# Substitutions in a minibinder against a Xanthomonas HEAT repeat protein

How does a binder grip a surface made of both very small and very large side chains? This site on a HEAT repeat domain-containing protein from Xanthomonas is mostly helical, with alanines set among aliphatic, aromatic and polar residues. A partner must cover this uneven surface while paying for the water it displaces.

Target sequence: MSRTLGAMMNRAAVPALSHLCDHQQYFVRWAAMQALGYVAPELLVPRLKVAEEDPHPHIRAAAHKAY

Starting minibinder, 90 residues: SAIRGFLRSIDEVFAELIERPSVAVVSEAGVEVLKLAAKYNALSISVVEEILDFIDKKLEAAERDPGISPRESLREIRDRTREIVEKAAQ

Predicted starting complex, target first:
């Protein structure tokens, strides 16, 4: 419960999370998108367009769920 | 220190995850580790990647083999996460 609020996360981590969103392993991209959405949801939006075309179905599903 | 705070939070989070073990919760562990790494800002990206690679391997195994216990996978992830972080802090 207490860890679901994005305001609790350190925004200094945004560059690292953004880097991980482009990782070659889908699980890393998926986890990074989820964490980025908690830290800086406004930065997730442009990545959702890219994620809709990700080769991995879990990434595409995550993009649709974020709507 | 920030590392001690991270490790304490890891123990707390995994105690909760282990009480509801499933393959889905194994994947949630990766997100929780990232959230804590961001909160404490104490780990290099290479350390975080090493932890996530291990979690990915445990998740892949658990997805393929129903005989693998998700609870045991979560314990292994917790223990390996602590080991990687403690080694990096030396």
């Amino acid at each position: 419960m207490s860890r679901t609020l994005g305001a609790m996360m350190n925004r200094a981590a945004v560059p690292a999370l953004s880097h991980l969103c482009d990782h070659q392993q889908y699980f890393v991209r998926w986890a990074a998108m989820q964490a980025l959405g908690y830290v800086a949801p406004e930065l997730l939006v442009p990545r959702l367009k890219v994620a809709e075309e990700d080769p991995h179905p879990h990434i595409r599903a995550a993009a649709h769920k974020a709507y | 220190s920030a590392i001690r705070g991270f490790l304490r939070s890891i123990d707390e989070v995994f105690a909760e995850l282990i009480e509801r073990p499933s393959v889905a919760v194994v994947s949630e562990a990766g997100v929780e580790v990232l959230k804590l790494a961001a909160k404490y800002n104490a780990l290099s990206i290479s350390v975080v990647e090493e932890i996530l690679d291990f979690i990915d391997k445990k998740l892949e195994a658990a997805e393929r083999d129903p005989g693998i216990s998700p609870r045991e996978s979560l314990r292994e992830i917790r223990d390996r996460t602590r080991e990687i972080v403690e080694k990096a802090a030396q």

All structures and binding outcomes here are computed predictions, not laboratory measurements. Each variant is made from, and compared with, the baseline, meaning the best design so far.

## L34R

Binder Leu34, on helix 2, rests against target Ala31, Ala32 and Ala35. How does the L34R variant bind compared with the baseline?

Prediction: Far more weakly. No reliable pose emerges, probably because the alanines offer nothing to offset a buried charge. Leu34 stays.

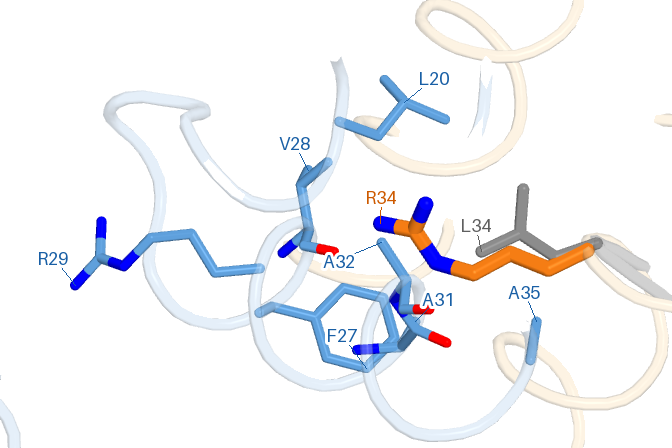
L34R overlaid on the baseline pose near target Ala31, Ala32 and Ala35, with the old side chain gray, the new one orange and target residues blue. Dashes in these pictures mark polar contacts in a single prediction; the description keeps to bonds found in a majority of the models.

## G30Y

Binder Gly30, on helix 2, only grazes target Phe27 and Ala31. Does G30Y raise, lower or preserve binding?

Prediction: It lowers it. The binder's placement becomes uncertain, suggesting too little room for a ring. Gly30 stays.

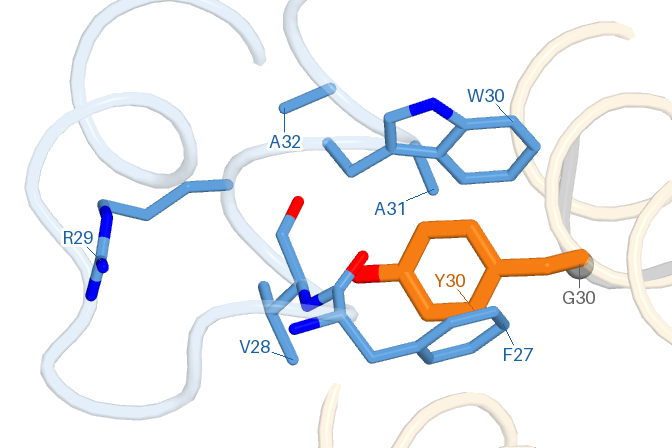
G30Y overlaid on the baseline pose near target Phe27 and Ala31.

## V31W

Binder Val31, on helix 2, nestles against target Trp30, Ala31 and Gln34. Can the V31W variant out-bind the baseline?

Prediction: No, it falls short. Its contacts cannot be assigned reliably, but the indole may be too bulky for valine's space. Val31 is retained.

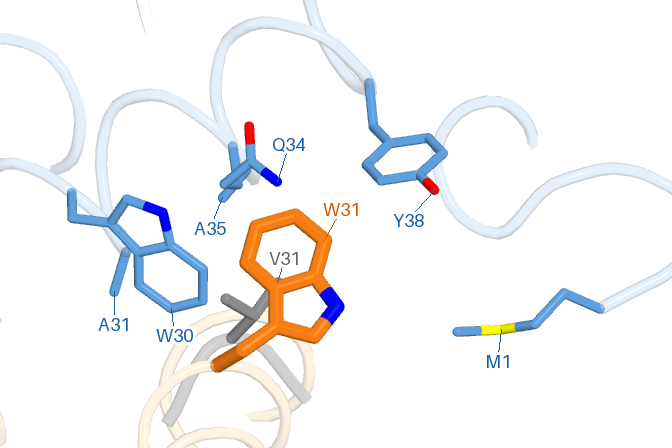
V31W with target Trp30, Ala31 and Gln34.

## E49K

Binder Glu49, on helix 3, lies against target Leu20. Would the charge reversal E49K be expected to raise or lower binding?

Prediction: Lower it, most likely. The pose is unresolved. Lysine may suit nearby polar groups, such as target His23, less well. Glu49 stays.

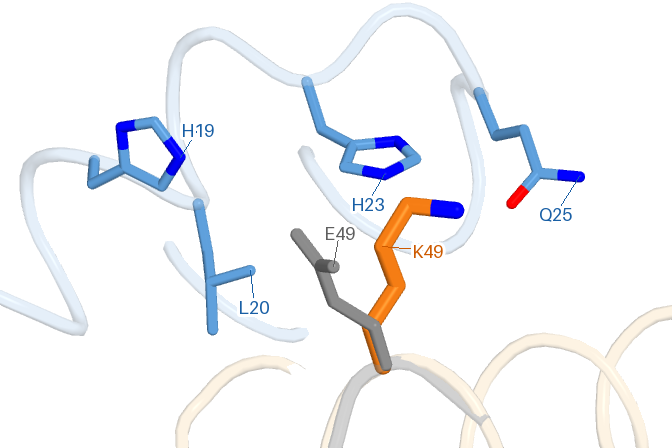
E49K overlaid on the baseline pose near target Leu20 and His23.

## N41K

Binder Asn41, in a loop, brushes target Ala12. How does N41K compare with the baseline?

Prediction: It binds more weakly. There is no dependable pose, and the marginal original contact does not explain the loss. Asn41 remains.

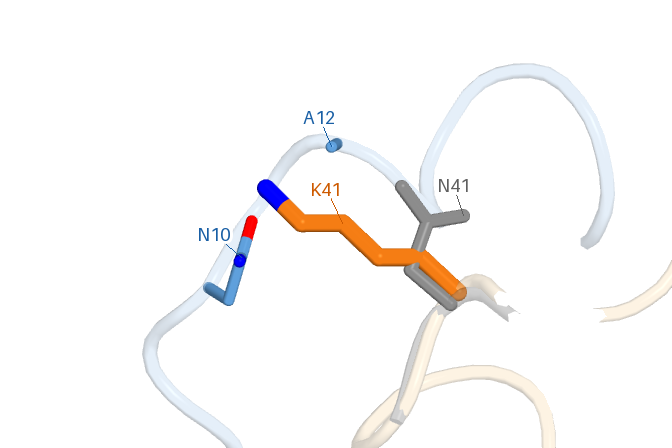
N41K with target Asn10 and Ala12.

## L52W

Binder Leu52, on helix 3, presses against target Val28. Does L52W raise, lower or preserve binding?

Prediction: It lowers it. The complex becomes uncertain, perhaps because tryptophan holds the helix away from the target. Leu52 stays.

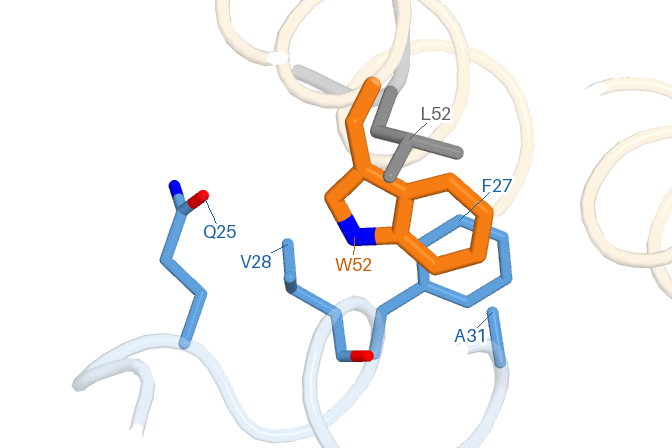
L52W overlaid on the baseline pose near target Phe27 and Val28.

## L52I

This substitution replaces binder Leu52, the partner of target Val28, with its isomer. Can L52I out-bind the baseline?

Prediction: No, it falls short. No clear pose emerges. Size and hydrophobicity hardly change, so the position of the branch probably matters. Leucine is kept.

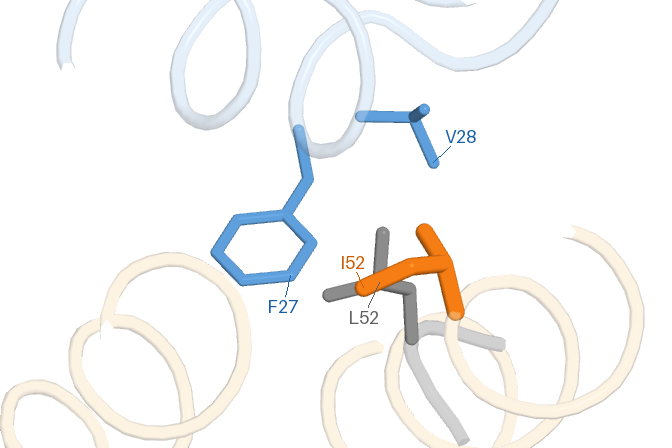
L52I with target Phe27 and Val28.

## L34E

An acid replaces binder Leu34 where it covers target Ala31, Ala32 and Ala35. Would L34E raise or lower binding?

Prediction: Lower it, most likely. The binder cannot be placed reliably. As with arginine, the likely cost is stripping water from a charge against a nonpolar patch. Leu34 remains.

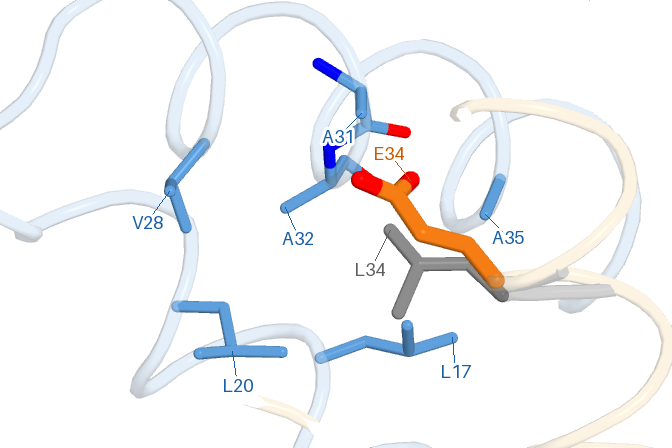
L34E overlaid on the baseline pose near target Ala31, Ala32 and Ala35.

## L52Y

Binder Leu52, against target Val28, becomes tyrosine. How does L52Y bind compared with the baseline?

Prediction: More weakly. Its contacts are uncertain, but a flat ring plausibly fits this spot less well than leucine. The baseline is unchanged.

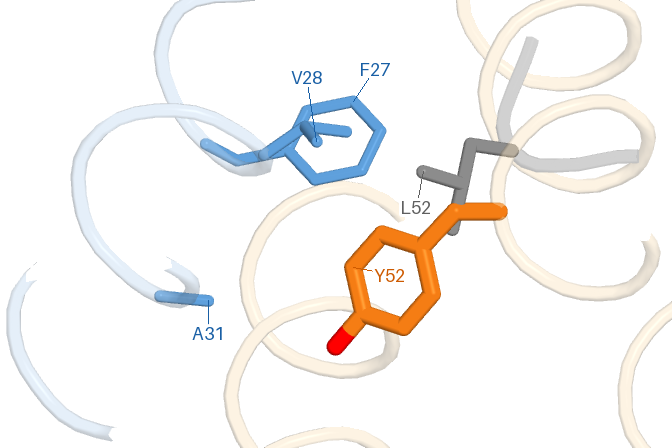
L52Y with target Phe27, Val28 and Ala31.

## L34F

Another nonpolar residue replaces binder Leu34 over target Ala31, Ala32 and Ala35. Does L34F raise, lower or preserve binding?

Prediction: It lowers it. No convincing pose results, suggesting that this patch selects for shape as well as hydrophobicity. Leu34 stays.

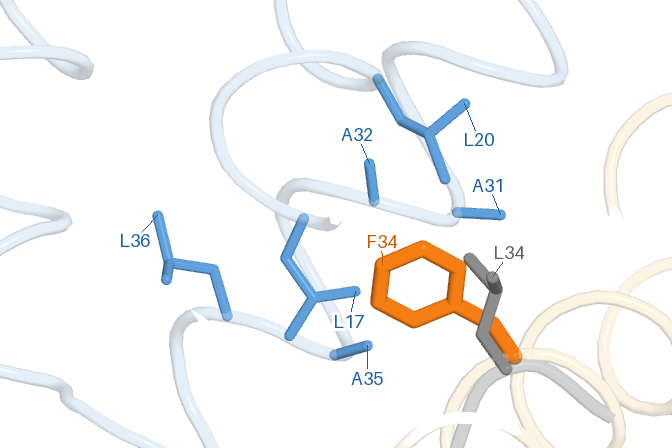
L34F overlaid on the baseline pose near target Leu17, Ala31, Ala32 and Ala35.

## S27K

Binder Ser27, on helix 2, touches target Trp30. Can the S27K variant out-bind the baseline?

Prediction: Yes, it can. Lys27 also lies against target Trp30. Its longer chain may cover more of the indole while carrying an amino group toward polar neighbours. S27K joins the baseline.

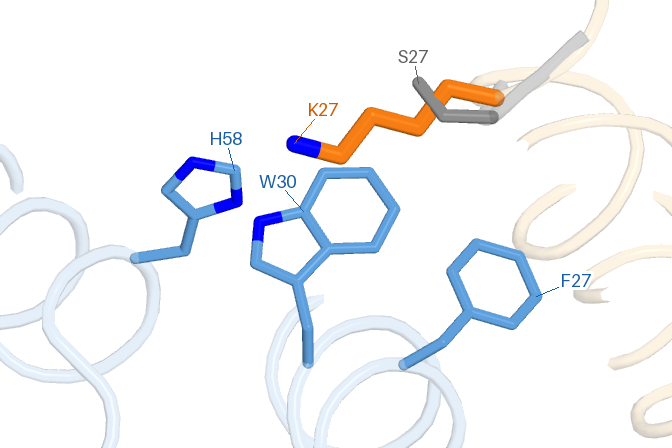
S27K with target Phe27, Trp30 and His58.

## K27L

Binder Lys27 now supplies that contact with target Trp30. Would K27L raise or lower binding?

Prediction: Lower it, and by a lot. The pose becomes unreliable. Nonpolar bulk alone seems insufficient, pointing to lysine's reach or charge. Lys27 is kept.

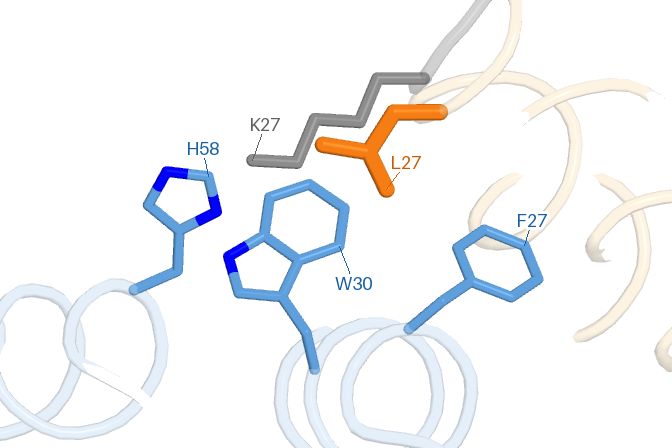
K27L with target Phe27, Trp30 and His58.

## A38V

Binder Ala38, on helix 2, skims target Asn10, Ala13, Leu17 and Val39. How does A38V compare with the baseline?

Prediction: It binds more weakly. Val38 makes fuller contact with target Leu17 and Val39, which does not explain the loss. Valine's lower preference for helices might contribute. Ala38 stays.

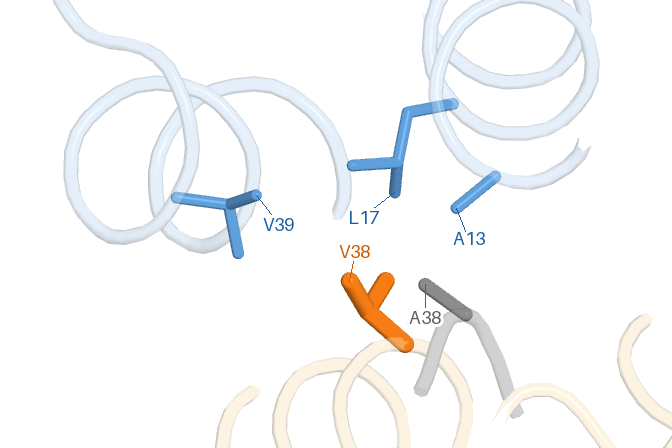
A38V with target Ala13, Leu17 and Val39.

## G30L

Binder Gly30, in faint contact with target Phe27 and Ala31, gains an aliphatic side chain. Does G30L raise, lower or preserve binding?

Prediction: It lowers it sharply. As with tyrosine, no dependable pose emerges, so glycine probably lets the helices approach closely. Gly30 remains.

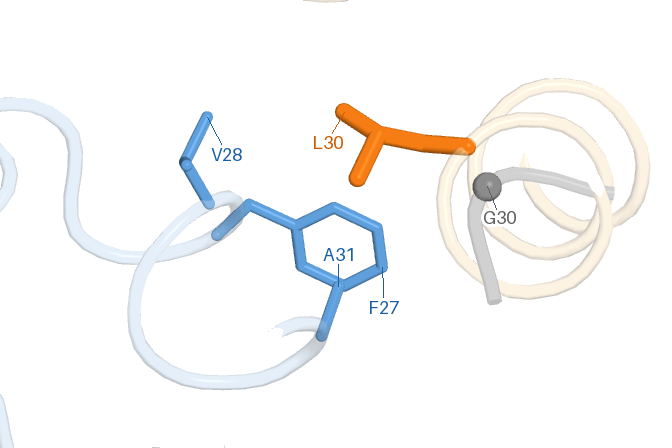
G30L with target Phe27, Val28 and Ala31.

## V31D

Binder Val31, against target Trp30, Ala31 and Gln34, becomes an acid of similar size. Can V31D out-bind the baseline?

Prediction: No, it falls far short. The binder's position is unresolved. Aspartate probably sacrifices nonpolar packing and buries an unpaired charge. Val31 stays.

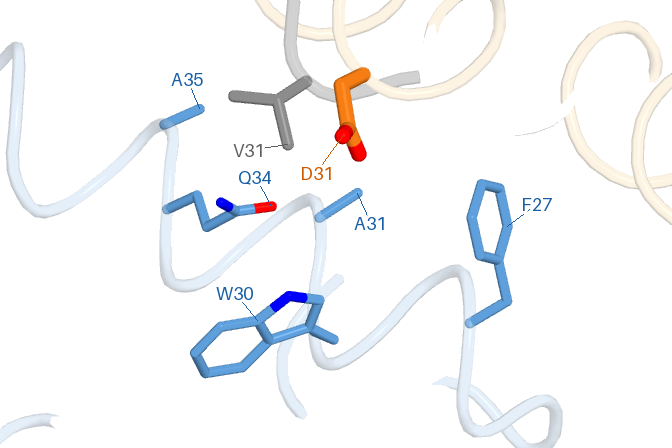
V31D with target Trp30, Ala31 and Gln34.

## L59Y

Binder Leu59, on helix 3, leans on target Phe27. Would L59Y raise or lower binding?

Prediction: Raise it, most likely. Tyr59 keeps the contact with target Phe27, and its ring may offer a broader, aromatic surface to pack against. L59Y is carried forward.

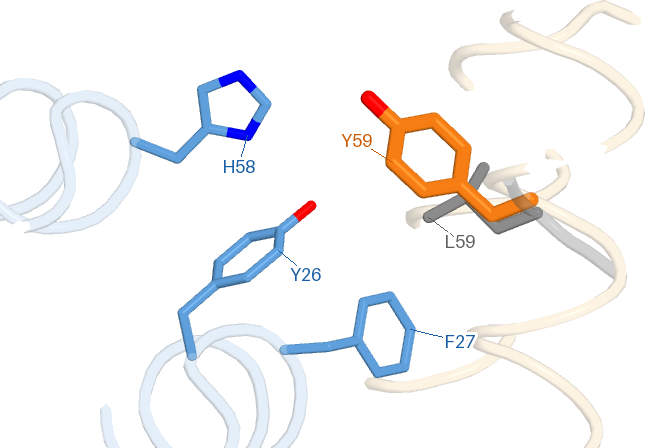
L59Y with target Tyr26, Phe27 and His58.

## D56R

Binder Asp56, on helix 3, hydrogen-bonds to target Gln25 and touches target Phe27. How does D56R bind compared with the baseline?

Prediction: More tightly. Arg56 lies against both residues without that hydrogen bond, while binder Glu60 gains one to target Tyr26. Binder Ile45 loses its packing with target His19 and Leu20, as does binder Glu49 with target Leu20. Helix 3 may be settling differently, with the gains outweighing the losses. D56R joins the baseline.

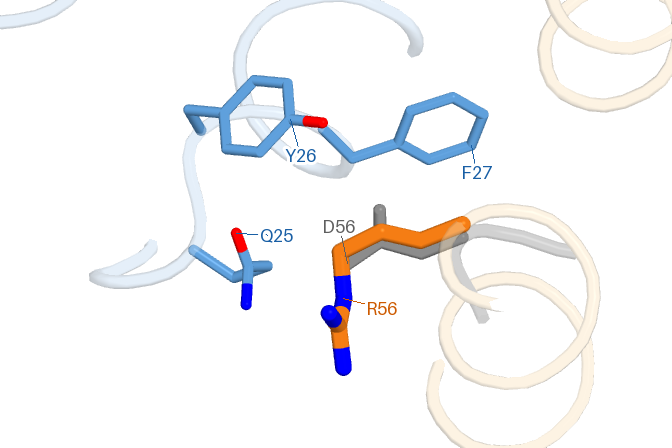
D56R with target Gln25, Tyr26 and Phe27.

## L52A

Binder Leu52, still against target Val28, has its side chain shortened to a methyl group. Does L52A raise, lower or preserve binding?

Prediction: It lowers it greatly. Ala52 scarcely reaches target Phe27 and Val28. Binder Ile45 and Glu49 regain target His19 and Leu20, respectively, but binder Leu34 loses its packing with target Leu17 and Ala35. The substitution probably leaves a cavity and shifts the interface. Leu52 stays.

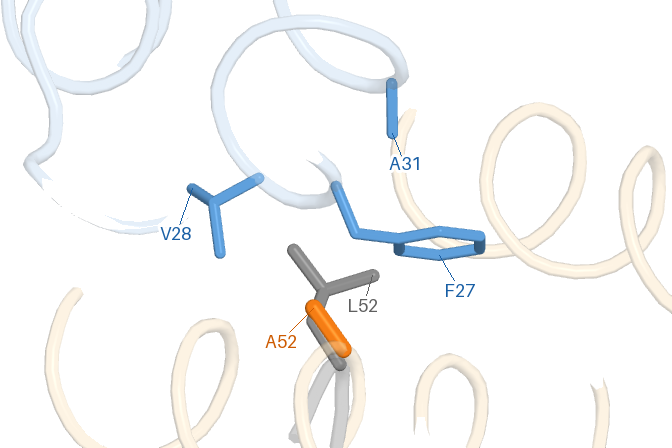
L52A with target Phe27, Val28 and Ala31.

## S27K, D56R and L59Y together

The best design in the series carries these substitutions and is predicted to bind far better than the start, with a confidently modelled interface.

Final sequence: SAIRGFLRSIDEVFAELIERPSVAVVKEAGVEVLKLAAKYNALSISVVEEILDFIRKKYEAAERDPGISPRESLREIRDRTREIVEKAAQ

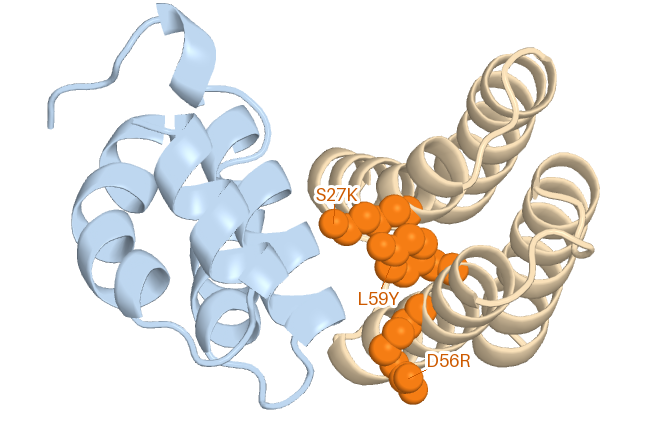
The whole final complex, with the target pale blue, the binder pale orange and the side chains changed by S27K, D56R and L59Y as orange spheres.

## What this target wants from a binder

The predictions favor a closely fitted aliphatic centre: binder Val31 against target Trp30, Ala31 and Gln34, binder Leu34 over target Leu17 and the alanine patch, and binder Leu52 on target Val28. Beside these, the binder's small Gly30 and Ala38 are preferred to the larger residues tried.

Around the target's aromatic residues, they favor long or aromatic side chains with polar ends. In the final model, binder Lys27 lies against target Trp30 and hydrogen-bonds to target His58. Binder Ile55, Arg56 and Tyr59 gather around target Phe27, with the tyrosine also reaching target His58. Binder Glu49 and Glu60 add hydrogen bonds to target His23 and Tyr26, respectively.

On the binder, the predictions argue against charges or rings at 31 and 34, extra bulk at 30 and 38, and enlarging, shrinking or rebranching Leu52. They also disfavor leucine at 27 and lysine at 41 or 49.